The starting design is a 63-residue minibinder that lays two helices against an ArsR family transcriptional regulator from Rhodocyclales. Every structure and effect on binding here is computed, presumably a reasonable guess but not a measurement.

The target sequence is: MSFSDFLRKDLRLVILRILNDMPAYRANSSVLSNVLHQFGHTATRDQVKAELRWLEEIDCVSIEEAGSVLVATLKERGQNAAEGKTVIDGIARPRAH

The starting binder is: MSELILDDKERRALVIILAAIKGLIEELKKGNMSDEDREQFIKSIQELYEDIKKIIKKAEARQ

This is the structural model for those sequences.
Amino acid sequence: MSFSDFLRKDLRLVILRILNDMPAYRANSSVLSNVLHQFGHTATRDQVKAELRWLEEIDCVSIEEAGSVLVATLKERGQNAAEGKTVIDGIARPRAH
Amino acid sequence: MSELILDDKERRALVIILAAIKGLIEELKKGNMSDEDREQFIKSIQELYEDIKKIIKKAEARQ
Repeated sequence: MSFSDFLRKDLRLVILRILNDMPAYRANSSVLSNVLHQFGHTATRDQVKAELRWLEEIDCVSIEEAGSVLVATLKERGQNAAEGKTVIDGIARPRAH
Repeated sequence: MSELILDDKERRALVIILAAIKGLIEELKKGNMSDEDREQFIKSIQELYEDIKKIIKKAEARQ
């Protein structure tokens, strides 16, 4: 597994975990980008949007467009991946405990 | 007087929300954005504030 593949798989997991911790299981791409930045992730806004579209394609999130941002809502499959209840190729597995 | 007690998920949510609000305010202070982006950032902060209120209300209901 290449380093870039590792980073993308990790970024996808972190996005799902952020959504899973939100009260409404929902966040827009600007919120996600700023949270990721504050936690030391270097992903660009465009990369965050690309990963959200990838997660939508595999039914982990639903996406609504609002101007220049994407509003992502966590779906059951995405929640299971965030919690380690399922393994999805392309998404890092959460650390146990 | 009783303390407001948050569970682990609520604590993580507050950390995430405060980080998001801080980051959005820093972007607004830079001011190098379109009017549409400014409105979206302000709306995002307002929604995050409402999320804080939901967390607090849920925790208060458990007292």

On the binder's first helix, Ile16 nestles among the target's Ile18, Asp21, Val35 and Phe39, flanked by binder Val15 and Ile17. Polar links lie on either side: binder Lys9 hydrogen-bonds to target Asn20 and Tyr25, while binder Arg12 and Glu27 form salt bridges with target Asp21 and Arg45, respectively. The second helix runs from target Ser68 and Val69, past Ser30 and Asn28, to the loop at Pro23. Each step mutates the best design so far, called the parent.

Step 1 is I55L, and predicted binding weakens relative to the parent. Both side chains rest on target Pro23, so the contacts do not explain the loss. Isoleucine's shape may simply fit the ring better.

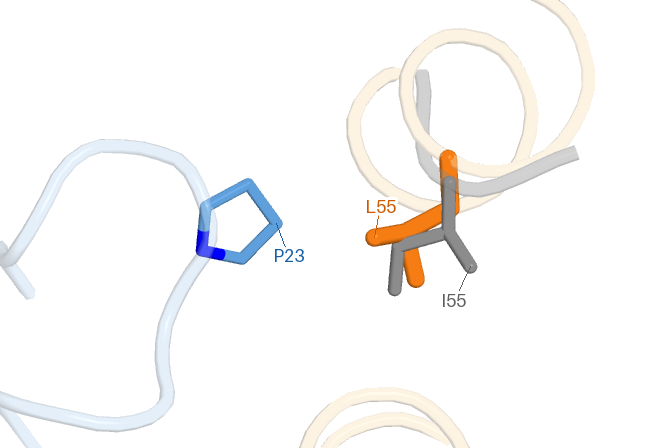
I55L beside target Pro23, with the old side chain in gray, the new one in orange and target residues in blue. In every panel, a dashed line is a polar contact in that particular model; the description keeps to bonds found in a majority of the models.

Step 2 combines L24N, E27W and S44Y, which, according to the prediction, make the binder far worse at holding the target. It can no longer be placed reliably. Bulky rings replace Glu27, which pairs with target Arg45, and Ser44, which bonds to target Asn28, while Leu24 turns polar. Any of these could be responsible.

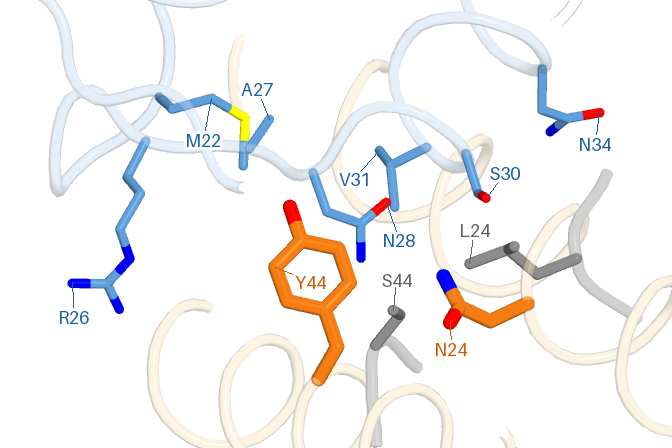
S44Y and L24N near target Asn28, Ser30, Val31 and Asn34.

After D51R in step 3, the binder is expected to show a large loss in affinity. Asp51 lies against target Pro23. Arginine keeps that contact and adds hydrogen bonds to the target backbone, but brings a positive charge close to target Arg26. Repulsion plausibly outweighs the new bonds, and binder Lys9 also loses its link to target Tyr25.

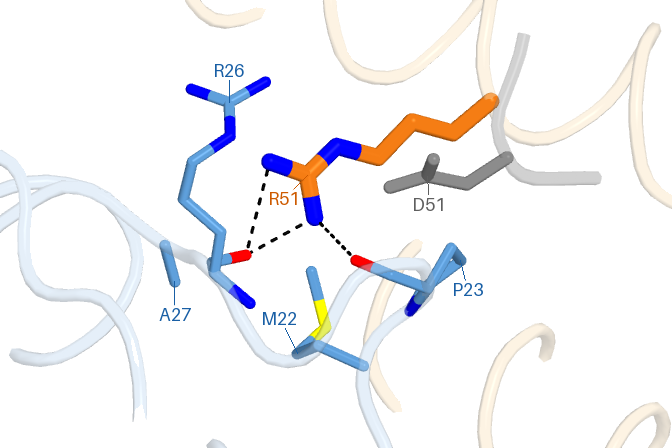
D51R with target Met22, Pro23 and Arg26.

Step 4 is G23N, and modelled binding weakens sharply. Gly23, on the first helix, only grazes target Asn34 and Gln38. Asparagine presses against Asn34, while binder Leu48 leaves target Val31. A side chain here may keep the helix from settling close.

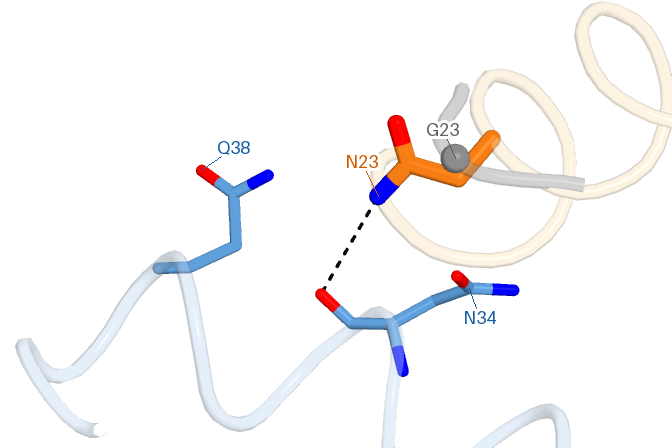
G23N facing target Asn34 and Gln38.

According to the prediction, step 5's A19R, K22N and D51V leave the binder much less able to hold the target. No dependable arrangement emerges. In the parent, little Ala19 sits against target Gln38, which binder Lys22 just brushes, so arginine may be too large for the spot. The loss of Asp51 beside target Pro23 could matter too.

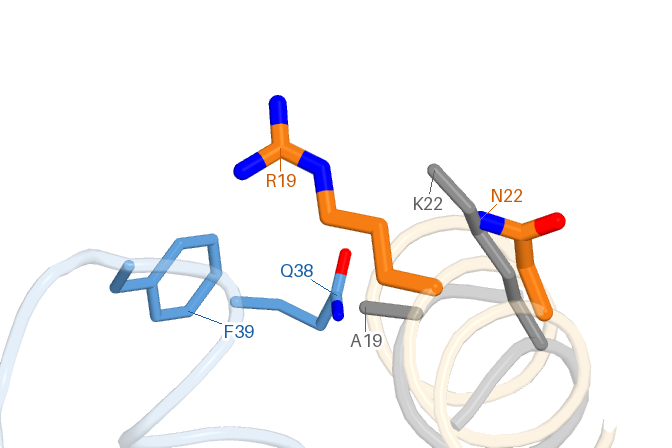
A19R and K22N near target Gln38 and Phe39.

After E47L in step 6, the binder shows a loss in computed affinity. Glu47 lies just within reach of target Arg26, whereas leucine finds no lasting partner, and binder Ile16 slips off target Phe39. Even a loose attraction between opposite charges may be worth keeping.

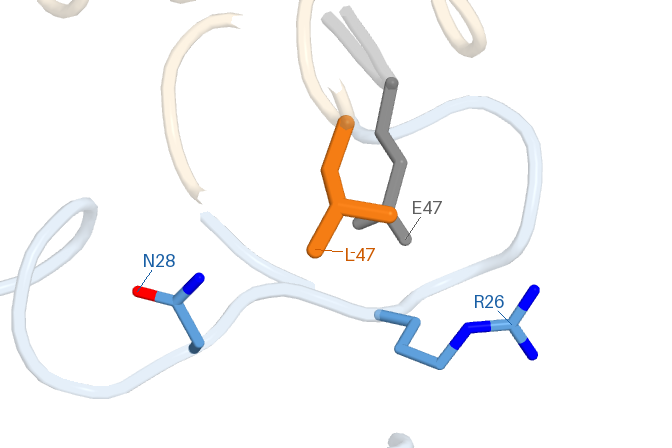
E47L with target Arg26 and Asn28.

Step 7 brings R12K, E26Y and D37V, and predicted binding falls far below the parent's. Lys12 keeps the charge but not the salt bridge to target Asp21. Val37 trades a hydrogen bond with target Ser68 for packing against Val69, and Tyr26 hardly meets the target. The two lost polar links are likely causes, though their effects cannot be separated.

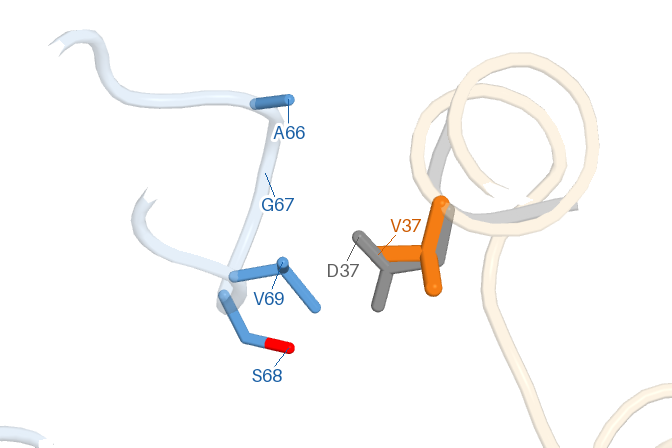
D37V near target Ser68 and Val69, with the old binder overlaid on the new pose.

Step 8 combines E36Q, Q40V and F41Y, which are predicted to make the binder better at holding the target. Tyr41 still rests on target Ser30, as phenylalanine does, but can use its hydroxyl to hydrogen-bond with Ser30 and Arg45. Val40 keeps the contact with target Val69 and adds Ala66, a good match of small nonpolar groups, while Gln36 settles against target Gly67. The backbone of binder Ala19 also gains a bond to target Gln38. This step cannot divide the credit, and all three mutations pass into the new parent.

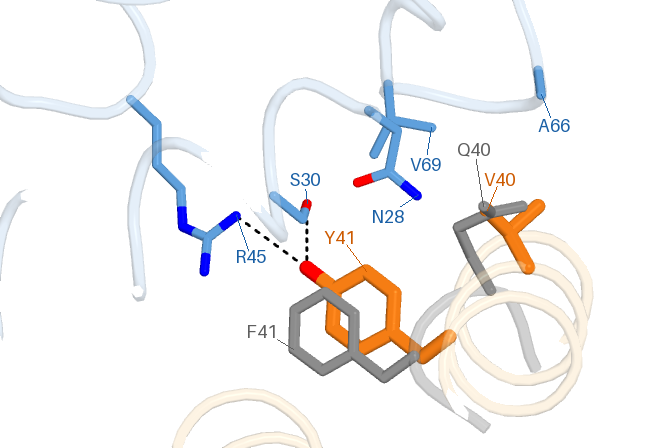
F41Y and Q40V with target Ser30, Arg45, Ala66 and Val69.

After K9R, Q36Y and D51L in step 9, the expected affinity drops. Arg9 bonds to target Asn20, Met22 and Tyr25 but no longer leans on Asp21. Tyr36 and Leu51 keep their predecessors' target partners, Gly67 and Pro23. Elsewhere, target Gln38 gains bonds from binder Lys22 and Glu26 but loses the one from Ala19, and binder Val40 leaves target Ala66. New hydrogen bonds need not add up to a better interface.

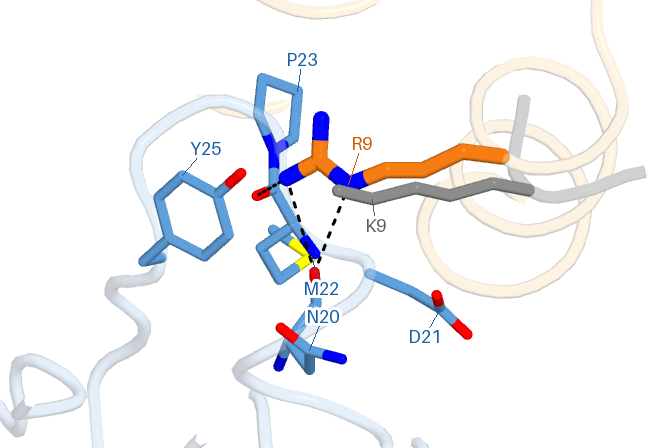
K9R among target Asn20, Asp21, Met22 and Tyr25.

Step 10 is R12E, Y41Q and S44V, and computed binding weakens greatly. The binder's position becomes uncertain, so only the parent's contacts offer clues. Glu12 would face the like charge of target Asp21, Gln41 lacks the ring that lies on target Ser30, and Val44 has no hydroxyl to offer target Asn28.

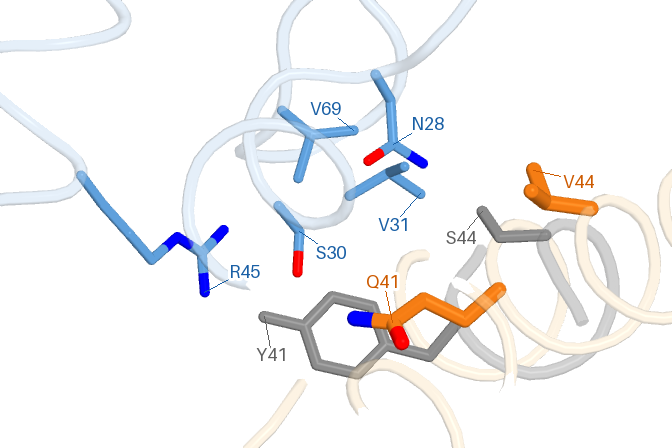
Y41Q and S44V near target Asn28, Ser30 and Arg45.

According to the prediction, G23Q, E27D and D37S in step 11 make the binder's hold far worse. The shorter Asp27 no longer pairs with target Arg45, and Ser37 loses the bonds to target Ser68. Gln23 meets target Asn34, as asparagine does in step 4, while binder Ile16 pulls away from target Ile18 and Phe39. Both crowding and lost reach may contribute.

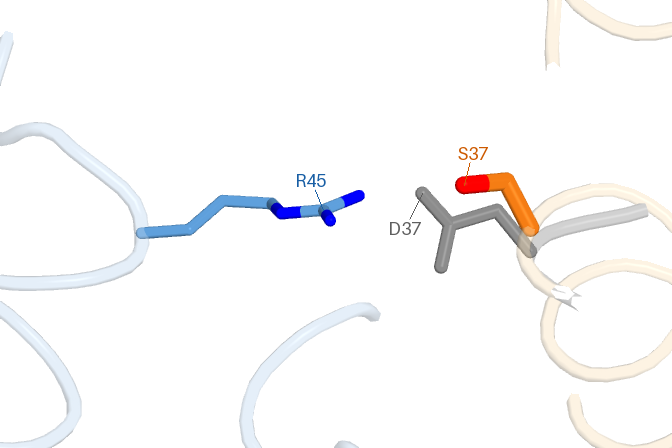
D37S with target Arg45, the old binder overlaid on the new pose.

After R12V, V15S and Y41R in step 12, the binder shows a steep loss in modelled affinity. Val12 touches target Asp21 but cannot form a salt bridge, and Ser15 gives up the nonpolar contact with target Phe39. Arg41 replaces tyrosine's hydrogen bonds with a positive charge beside target Arg45. Each change looks ill suited to its surroundings.

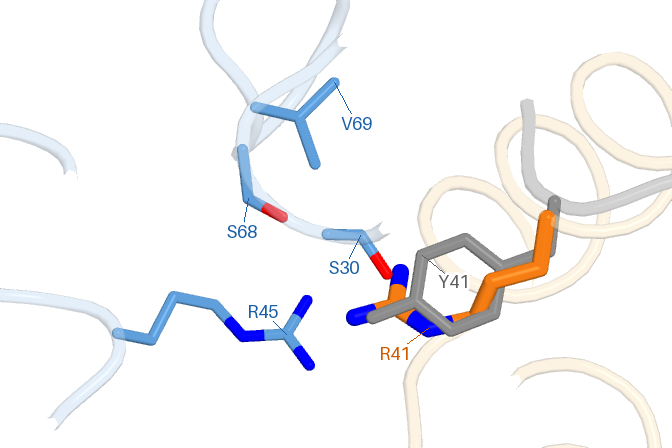
Y41R with target Ser30, Arg45, Ser68 and Val69.

Step 13 brings E27Y, V40L and D51Y, and predicted binding is much weaker than the parent's. Tyr27 lies against target Ser30 instead of pairing with Arg45. Leu40 keeps target Val69 but loses Ala66, and Tyr51 stays on target Pro23. The missing salt bridge is one suspect, though binder Lys9 and Ile17 also shed contacts.

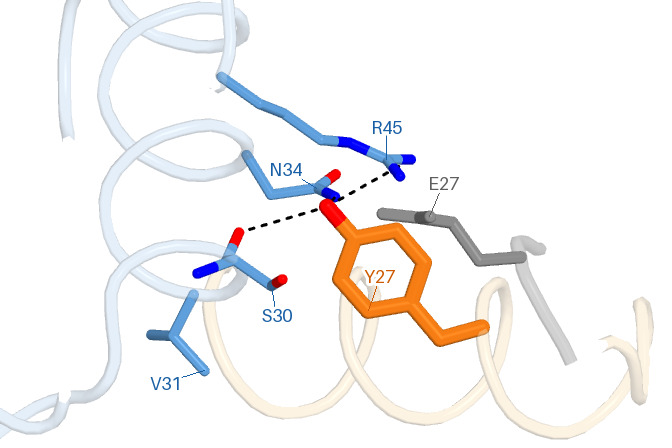
E27Y near target Ser30, Asn34 and Arg45.

Step 14 is A20G, which the prediction says makes the binder better at holding the target. Alanine and glycine alike only skim target Val31 and Val35. The gains appear elsewhere, as binder Leu24 closes onto target Val31 and binder Asp37 onto target Ser68. Glycine usually costs a helix some stability, but removing a methyl group here may let the surfaces fit more snugly. A20G joins the parent.

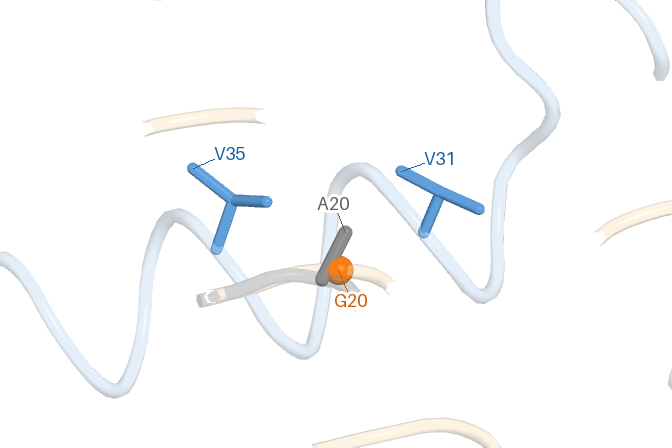
A20G opposite target Val31 and Val35.

After V40Q in step 15, the binder is expected to lose affinity. Val40 now rests on target Ala66 alone. Glutamine reaches Val69 as well, and binder Glu47 gains a salt bridge to target Arg26, so the contacts do not account for the decline. Still, this reversal isolates one mutation from step 8 and shows that valine is favored in this parent, perhaps because the patch is nonpolar.

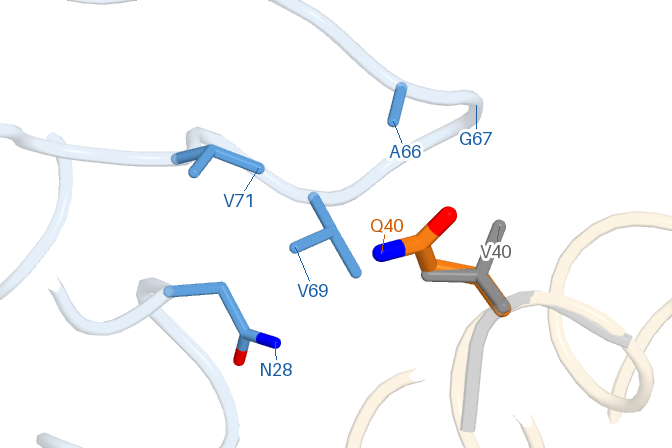
V40Q with target Ala66, Gly67 and Val69.

Step 16 tries D51R on the current parent, and computed binding again weakens sharply. As in step 3, arginine keeps the contact with target Pro23 and bonds to the target backbone, but sits near the positive Arg26. The same result in two parents supports repulsion as the explanation.

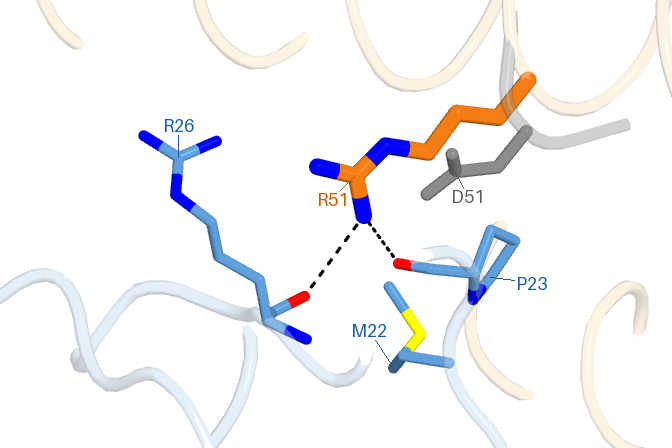
D51R beside target Met22, Pro23 and Arg26.

The best design is therefore the one from step 14, carrying A20G, E36Q, Q40V and F41Y. It is predicted to bind far better than the start, and its interface is modelled with confidence.

Its sequence is: MSELILDDKERRALVIILAGIKGLIEELKKGNMSDQDREVYIKSIQELYEDIKKIIKKAEARQ

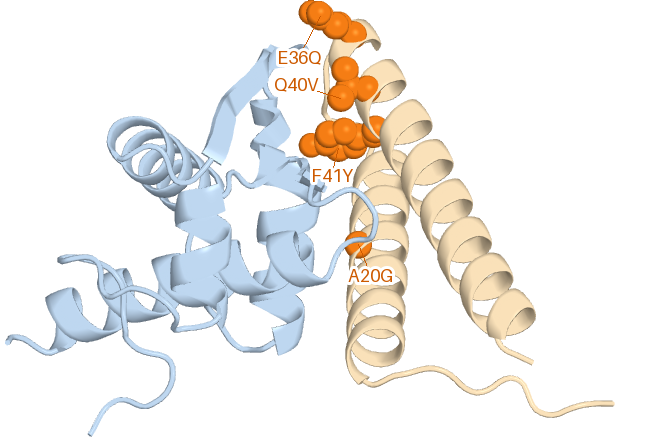
The whole final complex, with the target in pale blue, the binder in pale orange and side chains that differ from the start as orange spheres.

Against this target, the predictions favor a first helix with a nonpolar center, where binder Val15, Ile16 and Ile17 cover target Ile18, Met22, Val35 and Phe39, and binder Leu24 meets target Val31. They favor very small residues between those anchors: glycine at binder positions 20 and 23 and, less certainly, alanine at 19. Around this center, binder Lys9, Arg12 and Glu27 seem to need both charge and suitable reach for target Asp21, Tyr25 and Arg45, although they are changed only alongside other residues.

On the second helix, the predictions favor Tyr41 for bonding to target Ser30 and Arg45, a compact Val40 on target Ala66, and Ile55 on target Pro23. Binder Gln36, Asp37 and Ser44 supply polar side chains beside target Gly67, Ser68 and Asn28. The changes to avoid are those that put positive charge near target Arg26 or Arg45, remove the binder's acids at 47 and 51, shorten its salt-bridging side chains, or add bulk where the first helix lies close to the target.